Fitting a nanobody to a DUF2442 domain

How can a binder grip a surface where greasy strand residues lie among charged side chains, next to a tail of mixed polar and nonpolar character? Covering hydrocarbon is favorable, but any polar group that loses its water needs a new partner. This is the problem posed by our target, a DUF2442 domain-containing protein from Bacillota. The structures and binding outcomes discussed here come from computer prediction, not from measurement.

Target sequence: MKSPDIIRAKVLDDYLIHITFENGEERIFDIKPYLKYPVFKPLKDEKEFNSYKIVDGTIEWSCGADLSTDTFYIESKALKNNAIM

Starting nanobody: EVQLVESGGGLVRAGGSLRLSCAASLRTSNVLIEAMGWFRQDPGKEREFVAAIARYLDTTSYPDSVKGRFTISKDNARNAVYLQMNNLKPEDTAVYYCAVRVLVIGEPEDPKYWGQGTQVTVSS

Predicted complex (target, then binder):
Amino acid sequence: MKSPDIIRAKVLDDYLIHITFENGEERIFDIKPYLKYPVFKPLKDEKEFNSYKIVDGTIEWSCGADLSTDTFYIESKALKNNAIM
Amino acid sequence: EVQLVESGGGLVRAGGSLRLSCAASLRTSNVLIEAMGWFRQDPGKEREFVAAIARYLDTTSYPDSVKGRFTISKDNARNAVYLQMNNLKPEDTAVYYCAVRVLVIGEPEDPKYWGQGTQVTVSS
Repeated sequence: MKSPDIIRAKVLDDYLIHITFENGEERIFDIKPYLKYPVFKPLKDEKEFNSYKIVDGTIEWSCGADLSTDTFYIESKALKNNAIM
Repeated sequence: EVQLVESGGGLVRAGGSLRLSCAASLRTSNVLIEAMGWFRQDPGKEREFVAAIARYLDTTSYPDSVKGRFTISKDNARNAVYLQMNNLKPEDTAVYYCAVRVLVIGEPEDPKYWGQGTQVTVSS
């Protein structure tokens, strides 16, 4: 099964990303585990972390860091964005 | 771990208004607020849902008993919600509890946390 494409992303505090997928799912992804790798280390700078775009259904940062759509989908947690208590 | 602090309760005459406030403090970085709301409870009865608002949408929810009289609002920067209660009736007398539902990174559950409650008393 192919993971759905990413259509929107918003970076949050503490290296979290609020991701909306084309199938309507909203998920939270934690980039912190990747900050140990050299290509991702520039993301520790807030300006760089905020410098991203959606390309080919995934997220790419200006510094060249990216991950596959599958990684974003499989390693994220579903967000229940509703007013149900 | 999440701590909730309520304020704004008190004694008011029927027909009056009160505004409740609740702020959430997040102790860890792996917790996100999904929704916040208010419940109320009379002694010896089950807690009654009063209002809720989603964190990332403007979606709100109210039961018929308060619809049109109570309005929930939020300030996401402060992790806060407010309940404006107008045209209060004696039957609105209760302890009002703030509640938050959170997403916890690394956990399958989306737990709820509760405040300690604030008393609202509406006299005739």

Residues are numbered sequentially along each chain, without an antibody numbering scheme. Every mutation is in the binder, and each variant is compared with the baseline, the best design so far.

What happens when S29D and G37T are made together in CDR1? Result: the pair is predicted to be severely damaging. Binder Ser29 hydrogen-bonds to target Asp14, while Gly37 only grazes target Met85. The variant has no reliable pose. An aspartate facing Asp14 could be repelled, but either mutation may be responsible.

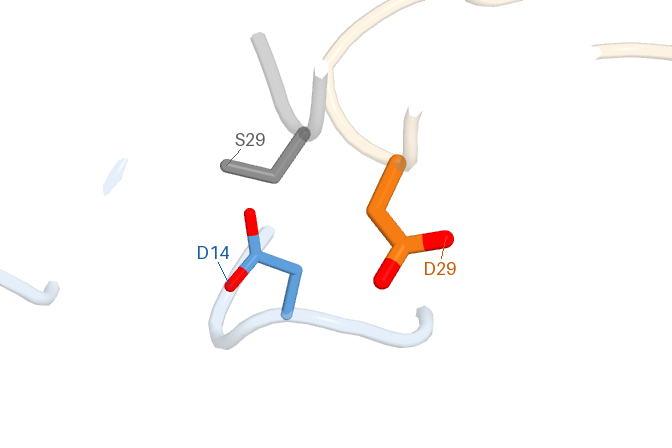
S29D near target Asp14, with the old side chain gray, the new one orange and target residues blue. Each close-up shows one of several predicted models, with close polar atoms joined by dashes; the text follows the consensus of the predictions, so the two can differ.

How about E34D in CDR1 with A54G in CDR2? Result: this variant is predicted to be damaging. Binder Glu34 rests against target Leu79 and Lys80 and hydrogen-bonds to the Lys80 backbone, while Ala54 meets target Asn82. Both replacements scarcely reach these partners, suggesting that length matters at one or both positions.

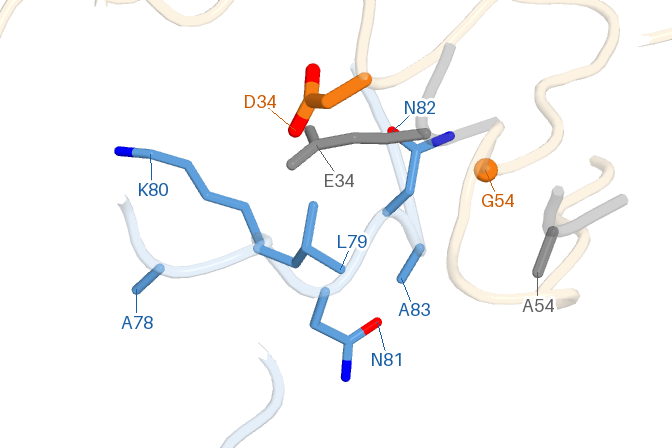
E34D and A54G beside target residues Ala78 through Ala83.

What does D110G do in CDR3? Result: it is predicted to be highly damaging. Binder Asp110 forms salt bridges with target Lys77 and Lys80. Glycine offers no charge, and no dependable pose remains, so the acid probably anchors this loop.

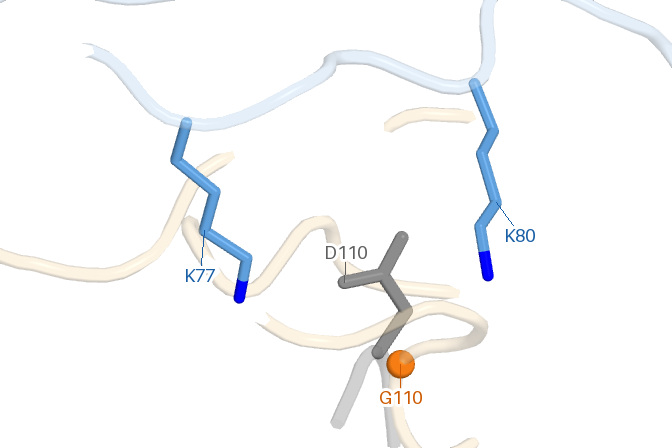
D110G with target Lys77 and Lys80, the variant laid onto the earlier design's pose.

And N30G in CDR1? Result: this mutation is predicted to be advantageous and enters the baseline. Binder Asn30 hardly touches target Asp14, whereas Gly30 hydrogen-bonds to it through the backbone. Binder Ser29 also gains a hydrogen bond to target Lys32. Glycine's flexibility may let the loop settle closer.

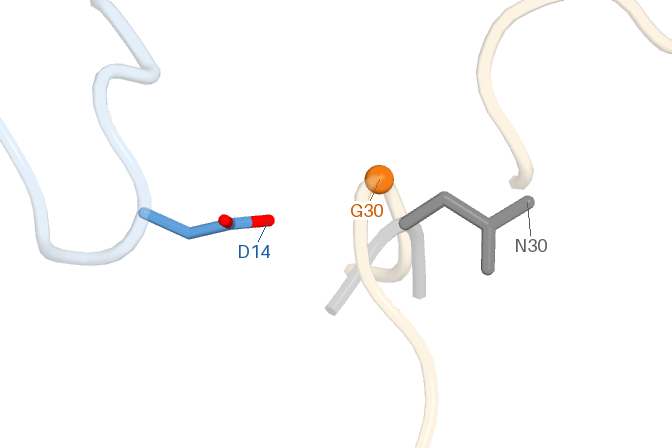
N30G beside target Asp14.

What follows from T59R in CDR2 plus I105N in CDR3? Result: the combination is predicted to be severely damaging. Binder Thr59 only brushes target Ala83, but Ile105 lies against target Ile28 and Asp30. With no trustworthy pose for the variant, we cannot separate the added bulk and charge at 59 from the lost hydrophobicity at 105.

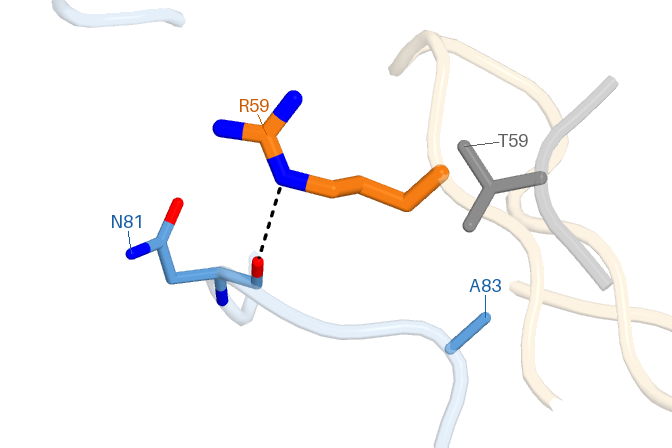
T59R near target Asn81 and Ala83.

What if position 105 takes I105L instead? Result: the swap is predicted to be tolerated, leaving the baseline unchanged. Leucine keeps the contact with target Asp30 but loses that with target Ile28. A similarly sized nonpolar side chain seems adequate here.

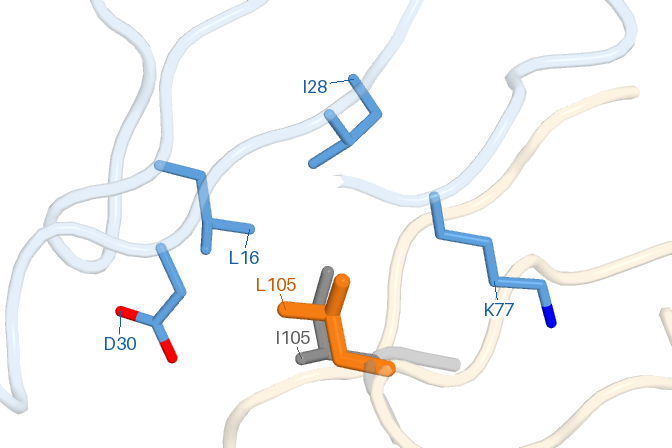
I105L among target Leu16, Ile28, Asp30 and Lys77.

How does E34D fare alongside R101L in CDR3? Result: together they are predicted to be very damaging. Binder Arg101 hydrogen-bonds to target Asn82 and the backbones of Lys80 and Ile84, and leans on Met85. Leucine's side chain cannot make such bonds, and the variant lacks a credible pose. Glu34 is shortened too, so Arg101 alone cannot be blamed.

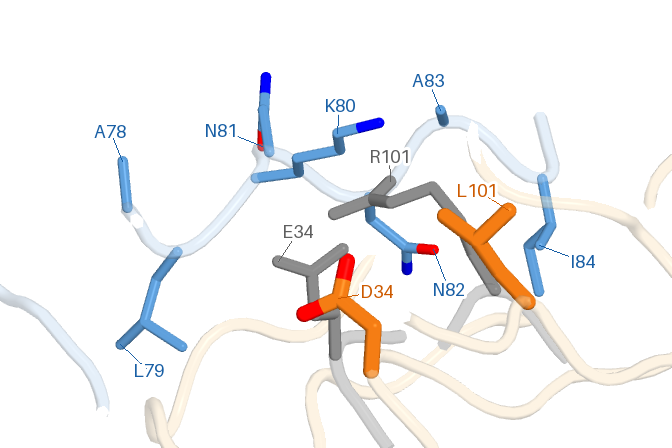
R101L and E34D along target residues Ala78 through Ile84.

What about L103M in CDR3? Result: methionine is predicted to be tolerated, with no real change, and is not kept. Like binder Leu103, it nestles against target Ile28, Lys77 and Leu79. This largely nonpolar patch apparently accepts either shape.

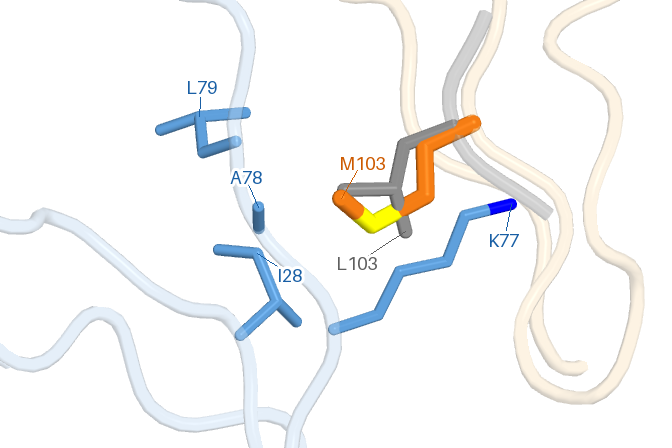
L103M with target Ile28, Lys77, Ala78 and Leu79.

Where do V31T in CDR1 and T59V in CDR2 take us? Result: the pair is predicted to be advantageous, and both join the baseline. Before and after, binder position 31 merely skims target Leu16, and position 59 target Ala83. Some contacts elsewhere disappear, including the bond from binder Ser29 to target Asp14. The contacts do not explain the gain, and neither mutation can claim it alone.

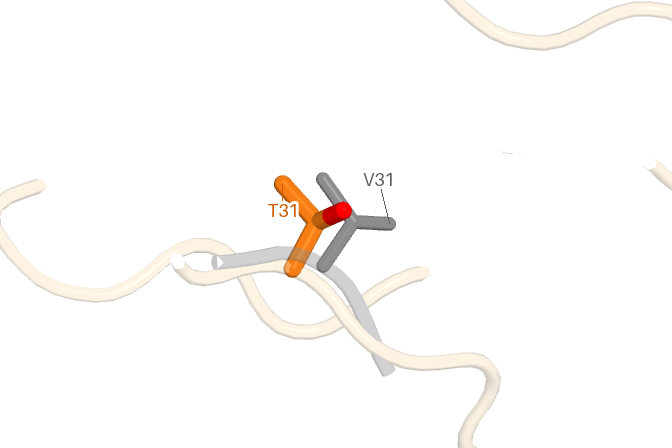
V31T, with no target residue close enough to be drawn.

What is the effect of P108V in CDR3? Result: it is predicted to be tolerated, making no appreciable difference, and the baseline stands. Proline and valine both just graze target Lys77, so the ring seems dispensable.

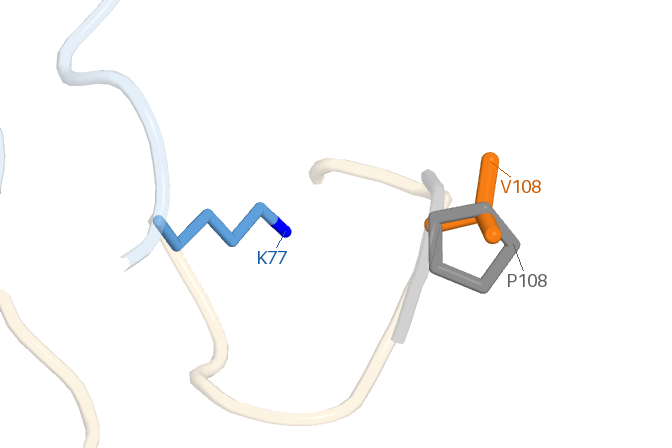
P108V near target Lys77.

Suppose we combine L32N in CDR1 with A99W in CDR3? Result: this variant is predicted to be strongly damaging. Binder Leu32 contacts target Ile28, whereas Asn32 only brushes target Leu16. Binder Ala99 hardly reaches target Met85, while Trp99 covers both Ile84 and Met85. Lost nonpolar contact at 32, crowding at 99, or both could be the cause.

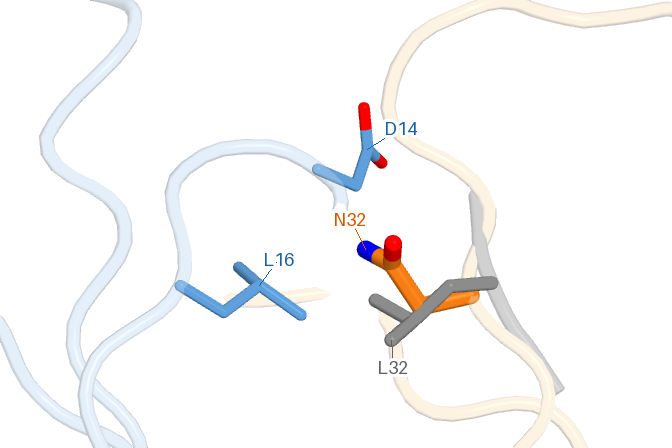
L32N near target Asp14 and Leu16, with the old binder laid onto the new pose.

What does A54Q bring to CDR2? Result: it is predicted to be advantageous and is carried forward. Binder Ala54 simply rests on target Asn82. Glutamine keeps that contact, adds target Ala83 and hydrogen-bonds to the target's Lys80 backbone. Binder Leu57 also gains target Glu26 and Leu79, although Gly30 loses its bond to target Asp14. A longer, polar side chain seems to suit the tail's exposed backbone.

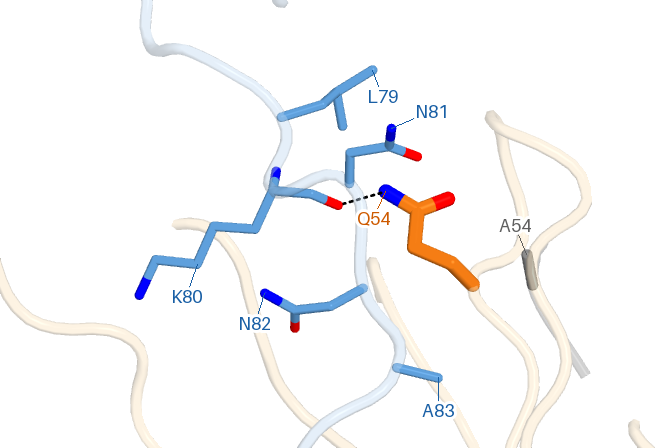
A54Q beside target residues Leu79 through Ala83.

How does CDR1 respond to L32F? Result: the mutation is predicted to be severely damaging. Phenylalanine keeps leucine's contact with target Ile28 and adds target Lys77 and Leu79. However, binder Gln54 loses contact with target Asn82 and Ala83, and binder Arg101 comes near the like-charged target Lys80. The ring may be pushing the interface out of alignment.

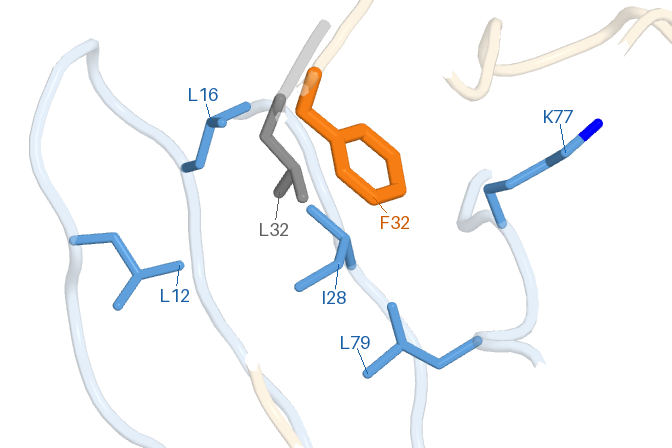
L32F among target Leu12, Leu16, Ile28, Lys77 and Leu79.

And L57R in CDR2? Result: arginine is predicted to be highly damaging. It retains leucine's contacts with target Glu26, Leu79 and Asn81, adding a salt bridge to Glu26 and a hydrogen bond to the Lys80 backbone. Meanwhile binder Glu34 loses its bond to that backbone, and binder Arg101 its bond to the side chain of target Asn82. The new bonds may come at the expense of better ones.

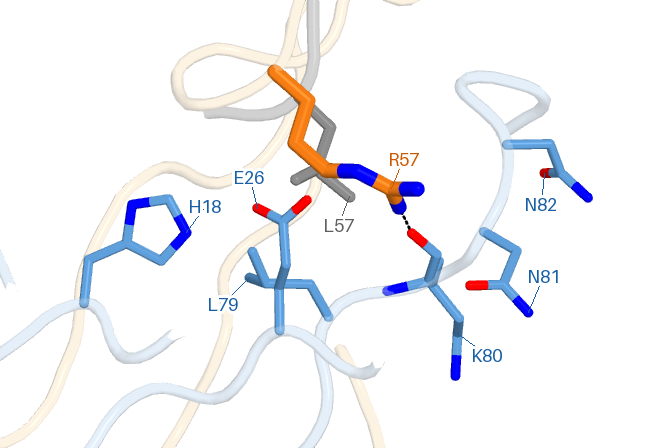
L57R with target His18, Glu26 and Leu79 through Asn82.

What happens with I105Q? Result: this mutation is predicted to be very damaging. Binder Ile105 now sits against target Ile28, Phe29 and Asp30. Glutamine keeps only Asp30 as a packing partner and hydrogen-bonds to the backbones of target Ile28 and Glu75. Those bonds probably fail to repay the lost nonpolar contact, which also fits the asparagine and leucine variants.

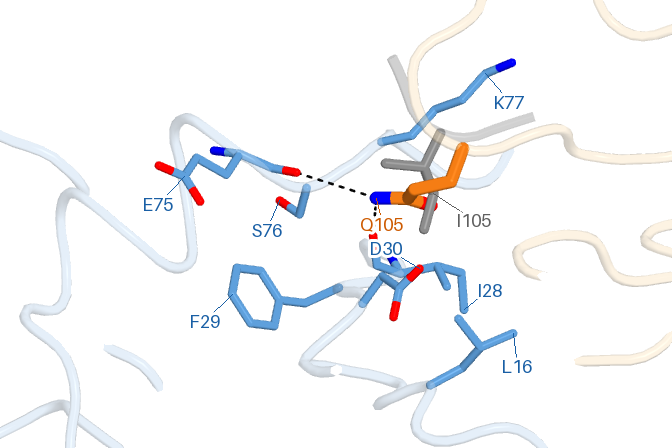
I105Q amid target Leu16, Ile28 through Asp30, and Glu75 through Lys77.

What about A99T? Result: threonine is predicted to be tolerated, about level with the baseline, and is not adopted. It firms up alanine's faint contact with target Met85, while binder Gln54 loses target Ala83. There appears to be room for a small side chain but little to gain.

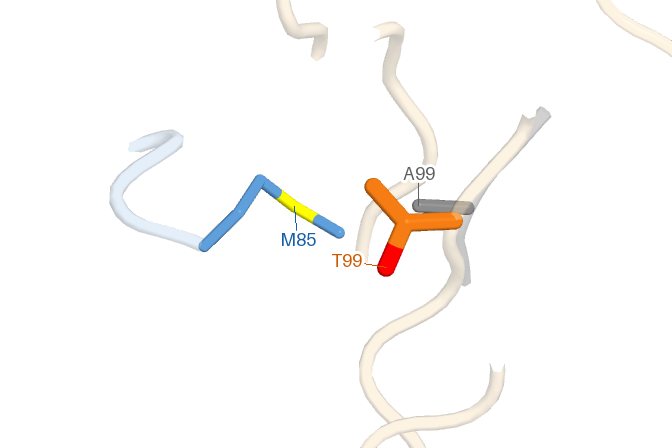
A99T beside target Met85.

How do V102A and I105L behave together in CDR3? Result: the pair is predicted to be damaging. Neither valine nor alanine at binder position 102 has a steady target contact. Binder Leu105 keeps target Ile28 and Asp30 and trades Phe29 for Leu16, while binder Leu103 loses target Ile28. Since I105L was tolerated earlier, Val102 may support the loop's shape, but the baseline has changed since then.

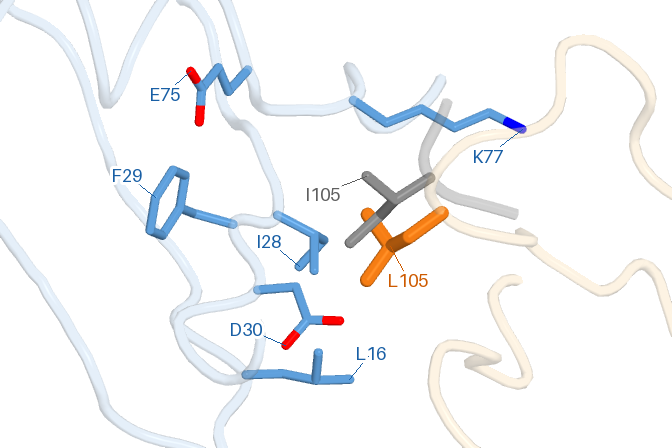
I105L among target Leu16, Ile28 through Asp30, Glu75 and Lys77.

The best design overall carries N30G, V31T, A54Q and T59V. It is predicted to bind far better than the starting nanobody, with a confidently modelled interface.

Final sequence: EVQLVESGGGLVRAGGSLRLSCAASLRTSGTLIEAMGWFRQDPGKEREFVAAIQRYLDVTSYPDSVKGRFTISKDNARNAVYLQMNNLKPEDTAVYYCAVRVLVIGEPEDPKYWGQGTQVTVSS

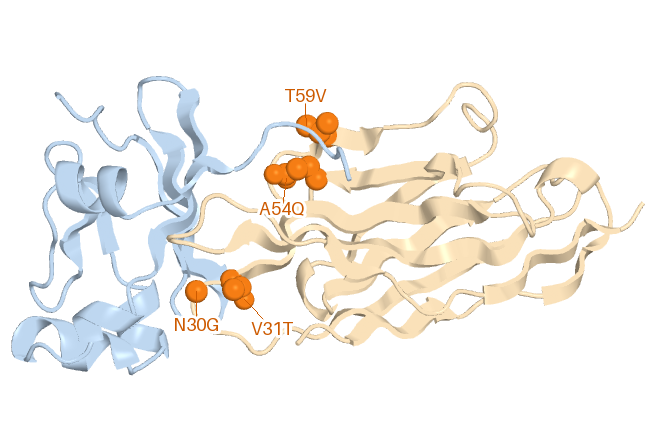
The whole final complex, with the target pale blue, the binder pale orange and side chains that differ from the start as orange spheres.

So what does this target want? The predictions favor an acid at binder position 110 to meet target Lys77 and Lys80, with the binder backbone at 104, 107 and 109 also bonding to Lys77. Around target Ile28, they favor medium-sized nonpolar side chains: leucine at 32, leucine or methionine at 103, and isoleucine, or possibly leucine, at 105. Along the target's tail, they favor long polar side chains that reach its backbone, namely Gln54 and probably Glu34 and Arg101, with Leu57 alongside. Glycine is preferred at binder position 30, and Thr31 and Val59 are supported only as a pair.

The predictions argue against removing the charge at 110, placing a phenylalanine at 32 or an arginine at 57, and making 105 polar. Extra contacts count for little in these models when existing ones are disturbed to make them.